Shaping an antibody interface against a DUF3253 domain-containing protein

A tryptophan, set in a loop just after a pair of glycines, is the most distinctive residue of the site examined here. It belongs to a DUF3253 domain-containing protein from Amycolatopsis, and it shares the site with several arginines and acidic side chains. The binder is an antibody Fv, numbered sequentially along each chain shown. All structures and effects come from computation, and none from experiment.

Target sequence: MVITVTPGELNHRERAILRAVADGRGELLAGCEPDLAIDGGWCDRIAVARLIAGGWICAVRPARAGDRVPARITDVARSRLDIAPALTA

Starting design: VH: EVQLVESGGGLVKPGGSLRLSCAASGFTFSSSAMHWVRQTPEKRLEWVATIGIIDARPYFPDSVKGRFTISRDNAKNSLYLQMNSLRAEDTAVYYCARVTYNRYRRIYYGMDVWGQGTTVTVSS VL: DIVMTQTPLSLSVTPGQPASISCKSSQRLLTSSGRNYLNWYLQKPGQSPQLLIYYASNRYSGVPDRFSGSGSGTDFTLKISRVEAEDVGVYYCMQDLRLPYTFGGGTKVEIK

Computed backbone of the complex, before any changes:
């Protein structure tokens, strides 16, 4: 099942987080309520939880609780957002 | 020249308030996470606040949560710490510090630039 | 909270001799990416702290090569191969794996 989410459904905070993750600036601290750091600064947990649950961001590889791994945007996020040009630069 | 300069320290009675400032120059302030770290008279270092770059979301340890507020003004390259309900144990030298992240290498360099510190004394 | 324990509390060293400082964390600081989220700082007399070592073993820019960090997981060591007068001060380890960030209690290094 393809989950389609339009850019208009993301708030400004969520869109800023997605752009930063697409730029390689994100790292997830895995756990029951995962945390995301962008350039060493932690993000709002509600925003992070929504982006993970909505399928917009994920860890680059499986991670155990307490582990820190790079974050990436998903293929769905890449195809639906006008942030793909930052990846070609 | 990367520089951080704290100000606003002083003597205050228990229960009082004080606002610290940190002026940043020589780097893109809006792209850096920032910390406040204090050093007690016993020379112990304690992290007291952090602020991120996305929406400037603040974080605090339990020892100061609810009493301290951190904020930033990216247009003025300034970081602030509002300290309320001050206690004797808040007596310390307060430093602001920059965290540097290299996104291409995915490397956190820790707190690579510190200010000179500003002294807060909470005493009757 | 992750407790950071440093030993010794103080160290008196003859100039030109090596020095070694231990830092132990109450939880593992090593991630699956192979990184230990452990930093070393030096505070010289009258100065603010300065970063020496990041990720347990990498020297920060401008740090002399007589400083080296080693260890992994919960046990970490900072070594100074030949102590110089300018190395006097208090050394702190710090974990930045997760909030709250925590420091060791410090190790004062003095010249004999």
């Amino acid at each position: 099942m393809v989950i389609t989410v339009t850019p208009g459904e993301l708030n400004h905070r969520e869109r800023a987080i997605l752009r930063a993750v697409a730029d390689g600036r994100g790292e997830l601290l895995a756990g029951c309520e995962p945390d995301l750091a962008i350039d060493g600064g932690w993000c709002d947990r509600i925003a992070v939880a929504r982006l993970i649950a909505g399928g917009w961001i994920c860890a680059v590889r499986p991670a155990r609780a307490g582990d820190r791994v790079p974050a990436r945007i998903t293929d769905v996020a890449r195809s639906r957002l006008d942030i793909a040009p930052a990846l070609t630069a | 020249e990367v520089q951080l300069v704290e100000s606003g320290g002083g003597l205050v009675k228990p229960g009082g308030s004080l606002r610290l400032s940190c002026a940043a120059s020589g780097f893109t302030f809006s792209s850096s996470a920032m910390h406040w770290v204090r050093q007690t008279p016993e020379k112990r270092l304690e992290w007291v606040a952090t602020i991120g770059i996305i929406d400037a979301r603040p974080y605090f340890p339990d020892s100061v949560k609810g009493r301290f507020t951190i904020s930033r003004d990216n247009a003025k390259n300034s970081l602030y710490l509002q300290m309320n309900s001050l206690r004797a144990e808040d007596t310390a030298v307060y430093y602001c510090a920059r965290v540097t992240y290299n996104r291409y290498r995915r490397i956190y360099y820790g707190m690579d630039v510190w200010g000179q510190g500003t002294t807060v004394t909470v005493s009757s | 909270d992750i407790v950071m324990t440093q030993t010794p509390l103080s160290l008196s060293v003859t100039p030109g001799q090596p020095a070694s400082i231990s830092c132990k964390s109450s939880q593992r600081l090593l991630t699956s990416s192979g990184r230990n989220y452990l930093n070393w700082y030096l505070q010289k007399p009258g100065q603010s702290p300065q970063l020496l070592i990041y990720y347990a073993s990498n020297r920060y820019s401008g740090v002399p090569d007589r400083f080296s960090g080693s260890g992994s997981g919960t046990d970490f060591t900072l070594k100074i191969s030949r102590v110089e007068a300018e190395d006097v001060g208090v050394y702190y380890c710090m974990q930045d794996l997760r909030l709250p960030y925590t420091f060791g209690g410090g190790t004062k290094v003095e010249i004999k």

Each round applies a few swaps to the parent sequence, meaning the best design so far. The first pairs heavy-chain I53V and Y108R. Ile53 rests against target Asp39, and Tyr108 against target Gly40 and Arg68. After these swaps, the predicted affinity for the target is far lower. The variant cannot be placed reliably, so its contacts are unknown, although an arginine introduced near target Arg68 could suffer charge repulsion.

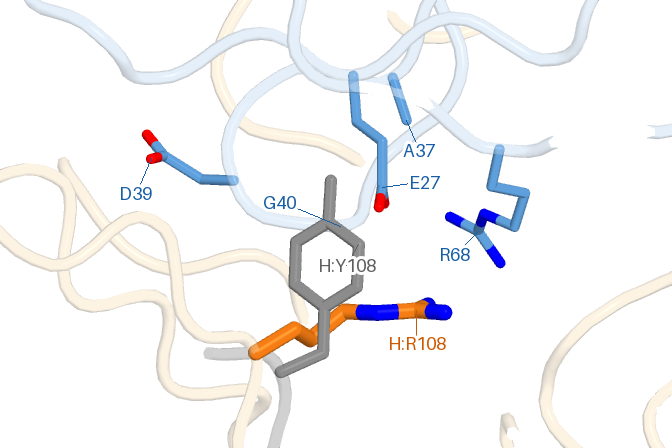
Heavy-chain Y108R, with the old side chain in gray, the new one in orange, and target residues including Asp39, Gly40 and Arg68 in blue. Throughout, dashed lines are the polar contacts of just the one model drawn; some don't hold up in repeat predictions, and the text doesn't count them.

Round two combines heavy-chain Y101F and R103P with light-chain S33D. Tyr101 lies against target Arg25 and Asp39, Arg103 also meets Arg25, and Ser33 hydrogen-bonds to target Arg61. The computed effect on binding is strongly negative. No dependable pose emerges, and the loss could reflect the missing tyrosine hydroxyl, a proline restricting CDR-H3 or the added charge.

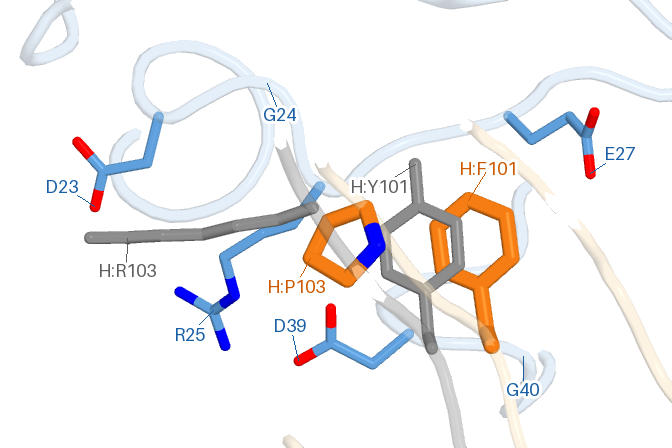
Heavy-chain Y101F and R103P beside target Arg25, Glu27 and Asp39.

Heavy-chain I54Y and Y101T follow in round three. Ile54 sits in a hydrophobic patch formed by target Ala16, Ile17 and Ile38, while Tyr101 touches target Arg25 and Asp39. What the pair produces is much weaker predicted binding. The geometry is uncertain, but tyrosine may be too bulky for the patch, and threonine has less reach than the ring it replaces.

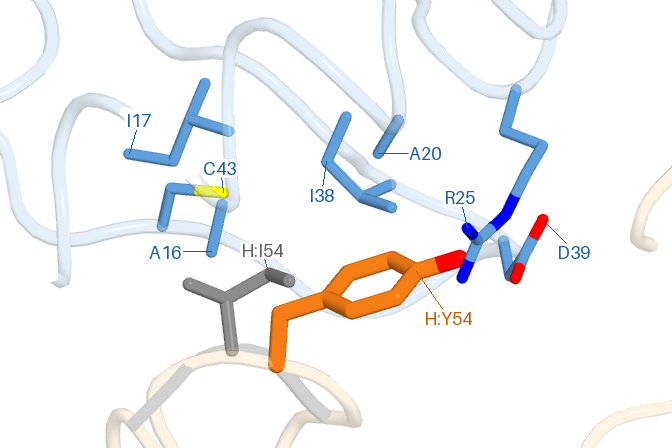
Heavy-chain I54Y, laid onto the earlier design's pose, near target Ala16, Ile17 and Ile38.

Round four tries heavy-chain A33S and light-chain S33N. The alanine grazes target Asp39, Gly40 and Gly41, and the serine hydrogen-bonds to target Arg61. Versus the parent sequence, the variant is predicted to bind worse. Both side chains grow, but without a trustworthy structure, crowding is only a conjecture.

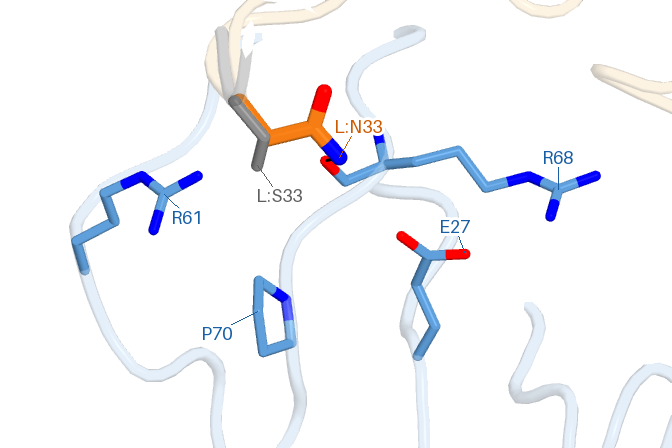
Light-chain S33N with target Arg61, Arg68 and Pro70.

Round five makes heavy-chain I53T and R57H in CDR-H2. Ile53 leans on target Asp39, while Arg57 forms a salt bridge with target Asp44 and lies near target Arg13. For this variant, the modelled interface binds better, and it becomes the parent sequence. Thr53 stays against Asp39 and adds a hydrogen bond to it, and His57 settles against target Cys43 and Asp44. Threonine keeps a branched shape while offering the carboxylate a hydroxyl, and a largely neutral histidine plausibly eases repulsion from Arg13 at the price of the salt bridge. Either swap, or both, may account for the gain.

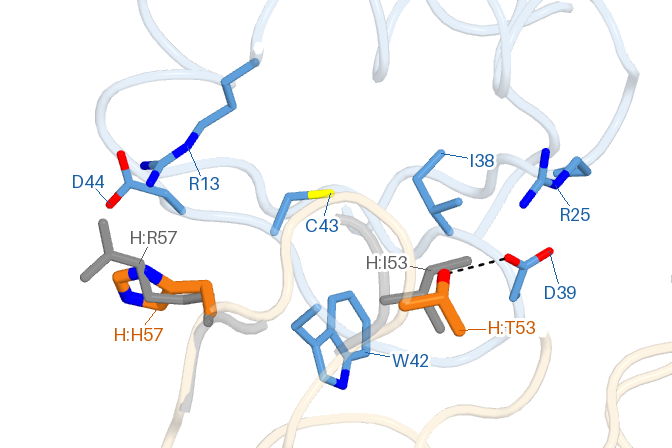
Heavy-chain R57H and I53T among target Arg13, Asp39, Cys43 and Asp44.

Round six joins heavy-chain D55N and Y108L to light-chain R98Y. Asp55 makes a salt bridge with target Arg13, touches target Cys43 and hydrogen-bonds to the backbone of target Asp44. Tyr108 covers target Gly40, and Arg98 only brushes target Leu29 and Gly66. After the swaps, the expected affinity is much lower. No pose is convincing, though neutralizing the partner of Arg13 is one plausible cost.

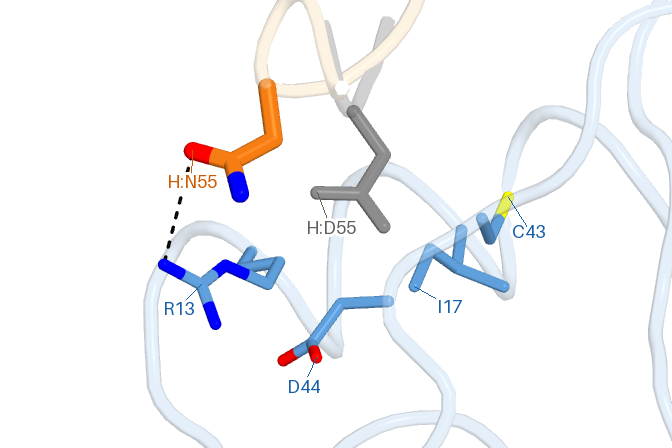
Heavy-chain D55N next to target Arg13, Cys43 and Asp44.

In round seven the swaps are heavy-chain S31H and light-chain Y37Q. Ser31 scarcely reaches target Asp39, whereas Tyr37 hydrogen-bonds to target Glu27 and lies against target Arg68. The predicted effect on binding is negative. His31 now meets target Arg25, and Gln37 touches and hydrogen-bonds to Arg68 but leaves Glu27. Elsewhere, heavy-chain Tyr59 loses its packing against target Cys43 and its bond to the backbone of target Arg45. The new contacts apparently do not repay those surrendered.

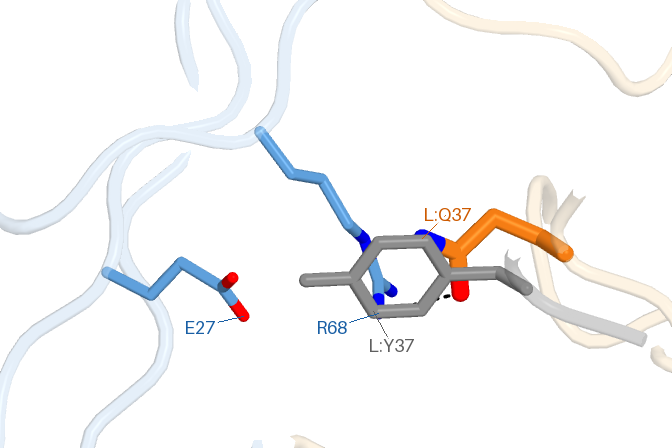
Light-chain Y37Q with target Glu27 and Arg68.

Round eight couples heavy-chain R103P with light-chain Y37D. Arg103 lies alongside the similarly charged target Arg25, and Tyr37 spans target Glu27 and Arg68. These swaps produce far weaker binding in the computation. The complex is poorly defined, but aspartate would remove the ring and bring a negative charge toward Glu27, and proline may distort the loop.

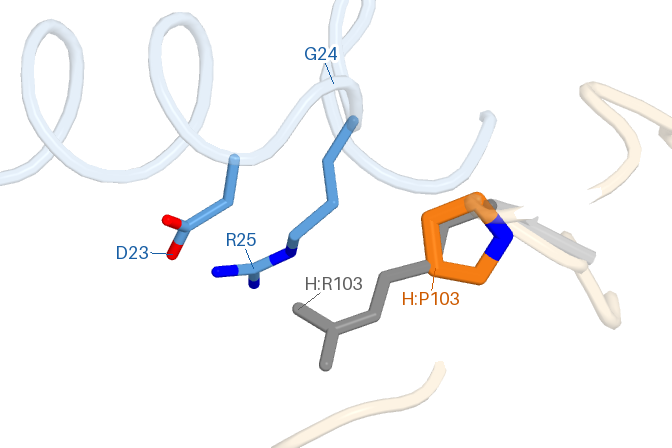
Heavy-chain R103P near target Asp23, Gly24 and Arg25.

Round nine alters the same residues, with the same target partners, through heavy-chain R103K and light-chain Y37T. Versus the parent sequence, this design is expected to bind far worse. Its contacts cannot be read with confidence. Lysine preserves the positive charge, so the lost tyrosine is a reasonable suspect, though neither swap is tested alone.

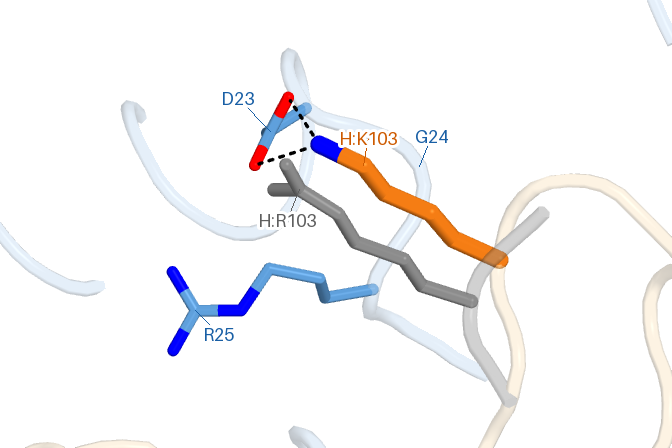
Heavy-chain R103K near target Asp23, Gly24 and Arg25.

Round ten brings together heavy-chain R106Y and light-chain R98S and Y101D. Arg106 contacts target Gly24 and Pro70 and hydrogen-bonds to the backbone of target Gly26. Arg98 skims target Leu29 and Gly66, and light-chain Tyr101 hydrogen-bonds to the target's loop tryptophan, Trp42. For this variant, the interface is predicted to bind far worse. No reliable arrangement is found, and the loss of the bond to Gly26 or Trp42 may contribute.

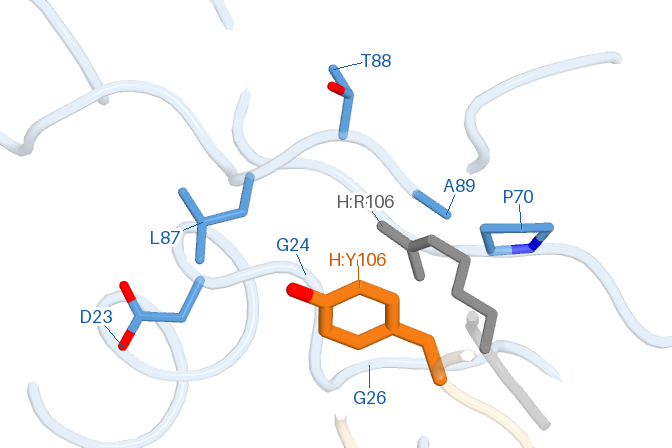
Heavy-chain R106Y with target Gly24, Gly26 and Pro70.

In round eleven, heavy-chain R106Y accompanies light-chain S32H. Arg106 has the contacts just described, and Ser32 holds target Asp67 through side-chain and backbone hydrogen bonds. After these swaps, the computed affinity is far lower. The placement is again doubtful, but a histidine ring is unlikely to reproduce the short reach of a serine hydroxyl.

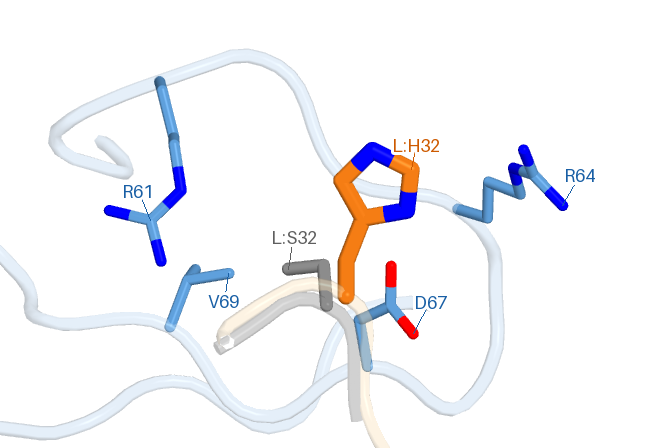
Light-chain S32H beside target Arg61, Arg64 and Asp67.

Round twelve makes light-chain S32T and Y37I in CDR-L1, where the serine engages target Asp67 and the tyrosine target Glu27 and Arg68. The modelled effect on binding is strongly negative. There is no credible pose to inspect. Isoleucine has no hydroxyl for Glu27, and threonine, although it keeps one, adds a methyl group that might hinder the approach to Asp67.

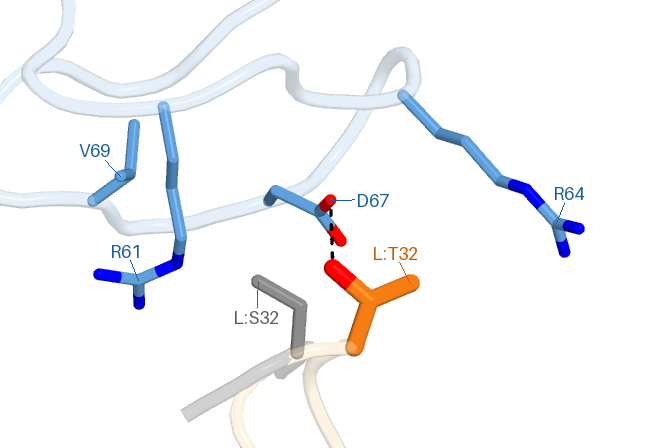
Light-chain S32T beside target Arg61, Asp67 and Val69.

Round thirteen combines heavy-chain R103H and R106L with light-chain S32N. Between them, the arginines contact target Gly24, Arg25, Gly26 and Pro70, while the serine bonds to target Asp67. What results is much weaker predicted binding. With the structure unresolved, the cause cannot be assigned, although the hydrogen bonds of Arg106 and Ser32 are both at risk.

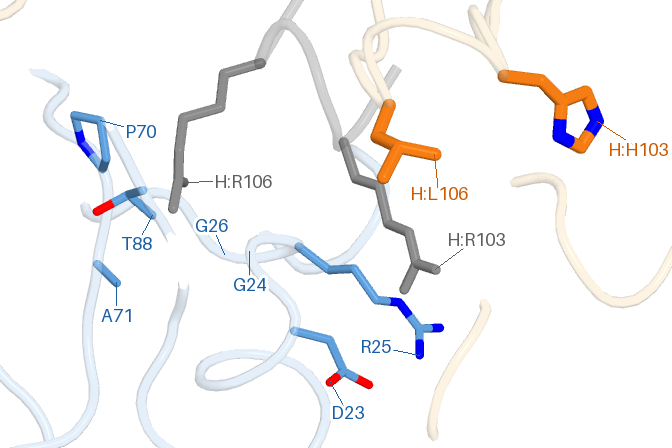
Heavy-chain R106L and R103H, laid onto the earlier design's pose, with target Gly24, Arg25, Gly26 and Pro70.

Round fourteen pairs heavy-chain Y104E with light-chain S33T. Tyr104 has no lasting contact with the target, and Ser33 now only grazes target Arg61 and Arg68. Versus the parent sequence, the variant is predicted to bind better, and both swaps are carried forward. Glu104 also makes no steady contact, while Thr33 extends the light touch to target Val69 and Pro70. Salt bridges appear elsewhere, from heavy-chain Arg103 to target Asp39 and from light-chain Arg35 to target Glu27. The benefit may therefore be indirect, arising from repositioned loops, and cannot be credited to one swap.

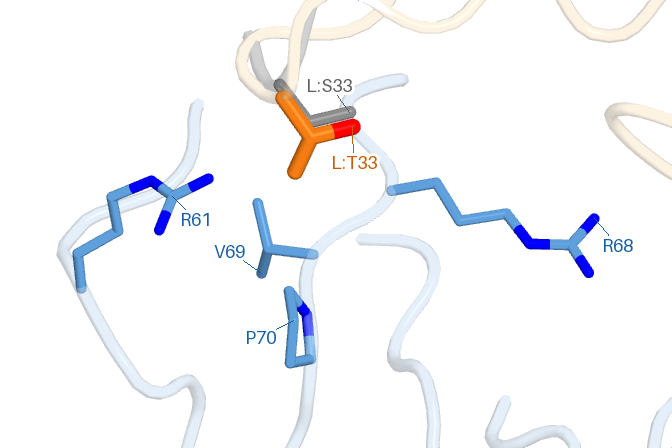
Light-chain S33T with target Arg61, Arg68, Val69 and Pro70.

Round fifteen makes heavy-chain N102V and R103G. Asn102 has no stable partner on the target, whereas Arg103 lies against target Arg25 and pairs with target Asp39. For this variant, the computed interface binds worse. Neither new residue engages the target, which suggests that the arginine's contacts are given up with nothing in exchange.

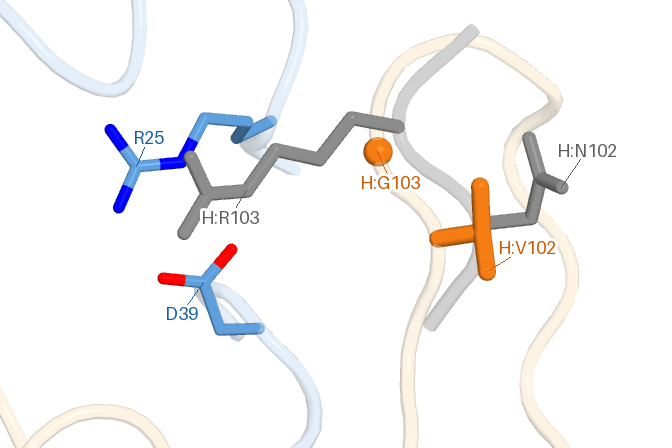
Heavy-chain R103G and N102V near target Arg25 and Asp39.

Round sixteen applies heavy-chain N102V, R103G and G110V to the same parent sequence. Of the old residues, only Arg103 consistently touches the target, at Arg25 and Asp39. After these swaps, the predicted affinity is higher, and all three are kept. None of the new residues makes a steady contact, but the interface shifts. Heavy-chain Ala33 closes on target Gly40, heavy-chain Thr53 regains a hydrogen bond to Asp39, and heavy-chain Ile107 meets Arg25. Meanwhile, heavy-chain Val99 leaves Gly40, and heavy-chain Tyr101 leaves Arg25 and Asp39. G110V is the only difference from round fifteen, so it accounts for the reversal in this background, perhaps because replacing a flexible glycine with a branched valine favors another conformation of CDR-H3.

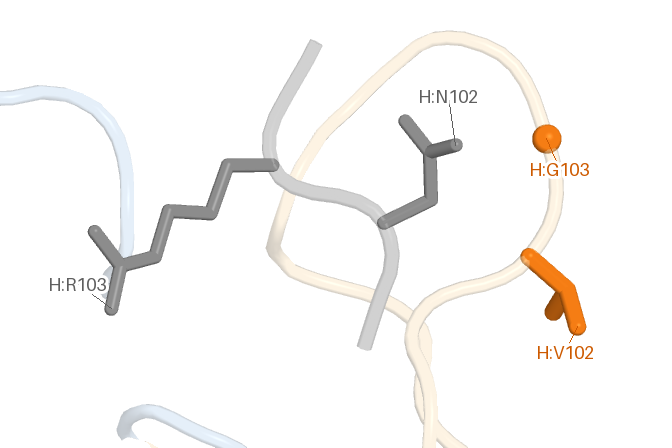
Heavy-chain R103G and N102V, with the old binder laid onto the new pose and no target residue near enough to be drawn.

Round seventeen tries heavy-chain S32Y and H57A. This serine has no persistent target contact, and His57 rests on target Cys43 and Asp44. The expected effect on binding is negative. Tyr32 finds no partner, and Ala57 keeps the histidine's neighbors. Heavy-chain Val99 returns to target Gly40, but light-chain Leu97 and Arg98 lose their packing against target Arg68 and Leu29, respectively. The smaller surface of alanine or these distant losses may be responsible.

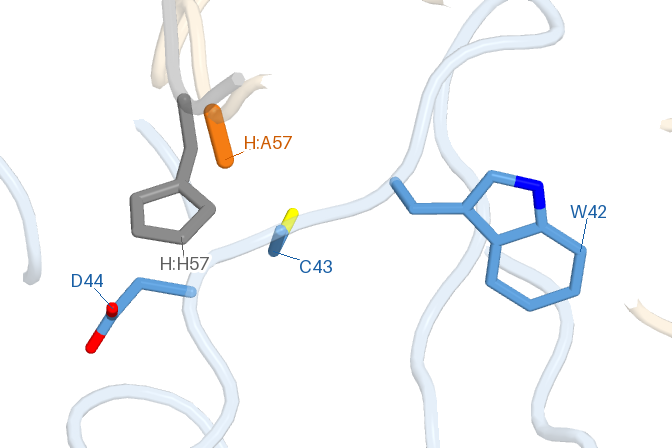
Heavy-chain H57A with target Trp42, Cys43 and Asp44.

Round eighteen combines heavy-chain V102N and I107P with light-chain T33S. Val102 does not engage the target, Ile107 lies across target Arg25, Gly26, Glu27 and Pro70, and Thr33 brushes target Arg61, Arg68 and Pro70. What the swaps produce is far weaker modelled binding. Neither Asn102 nor Pro107 holds a contact, and Ser33 remains marginal. The vanished isoleucine packing is the likeliest explanation, though the two reversions may contribute.

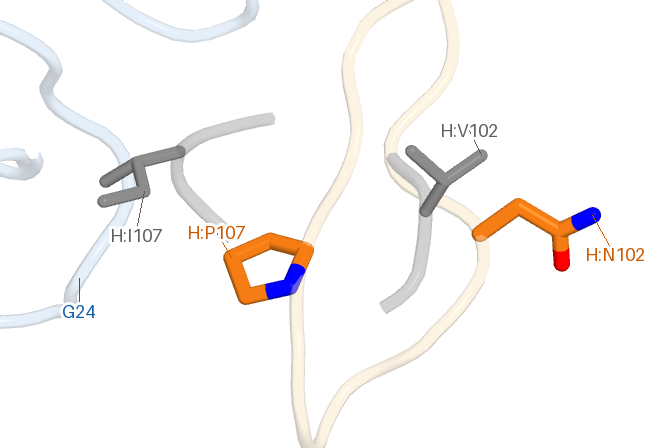
Heavy-chain I107P and V102N, with the old binder laid onto the new pose and target Gly24 drawn.

The best design overall is that of round sixteen, carrying heavy-chain I53T, R57H, N102V, R103G, Y104E and G110V with light-chain S33T. It is predicted to bind far better than the starting design, and its interface is modelled with moderate confidence.

Final design: VH: EVQLVESGGGLVKPGGSLRLSCAASGFTFSSSAMHWVRQTPEKRLEWVATIGTIDAHPYFPDSVKGRFTISRDNAKNSLYLQMNSLRAEDTAVYYCARVTYVGERRIYYVMDVWGQGTTVTVSS VL: DIVMTQTPLSLSVTPGQPASISCKSSQRLLTSTGRNYLNWYLQKPGQSPQLLIYYASNRYSGVPDRFSGSGSGTDFTLKISRVEAEDVGVYYCMQDLRLPYTFGGGTKVEIK

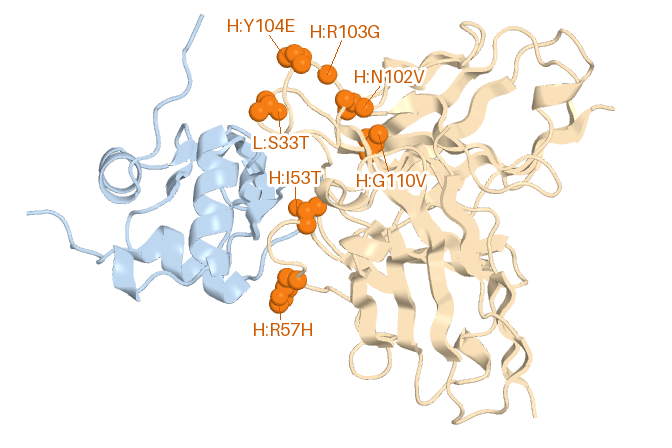
The whole final complex, with the target in pale blue, the binder in pale orange and the side chains that differ from the start as orange spheres.

The predictions favor a binder that follows the target loop from Ile38 to Arg45 closely. In CDR-H2, this means a small hydrogen-bonding side chain, heavy-chain Thr53, at target Asp39, and an aliphatic one, heavy-chain Ile54, in the hydrophobic patch. Near target Arg13, Cys43 and Asp44, the preferred residues are the acidic heavy-chain Asp55 and the largely neutral heavy-chain His57. Target Trp42 is met by aromatic and hydrophobic side chains, namely heavy-chain Tyr59 and light-chain Leu99 and Tyr101, while heavy-chain Ala33 and Tyr109 cover target Gly40.

Across the rest of the site, the models favor the nonpolar bulk of heavy-chain Ile107 over target Arg25 to Glu27, with heavy-chain Arg106 beside it. They also favor a compact hydroxyl, light-chain Ser32, at target Asp67, and a hydroxyl-bearing ring, light-chain Tyr37, between target Glu27 and Arg68. Positions with no direct contact deserve attention too, since heavy-chain Val110 appears to act through loop shape.

The computed results argue against proline at heavy-chain positions 103 and 107, and against replacing light-chain Ser32 or Tyr37 or heavy-chain Tyr101, Arg106 or Tyr108. Every variant with such a swap fares worse in prediction, although each also carries other changes, so these cautions rest on recurring patterns and not on isolated tests.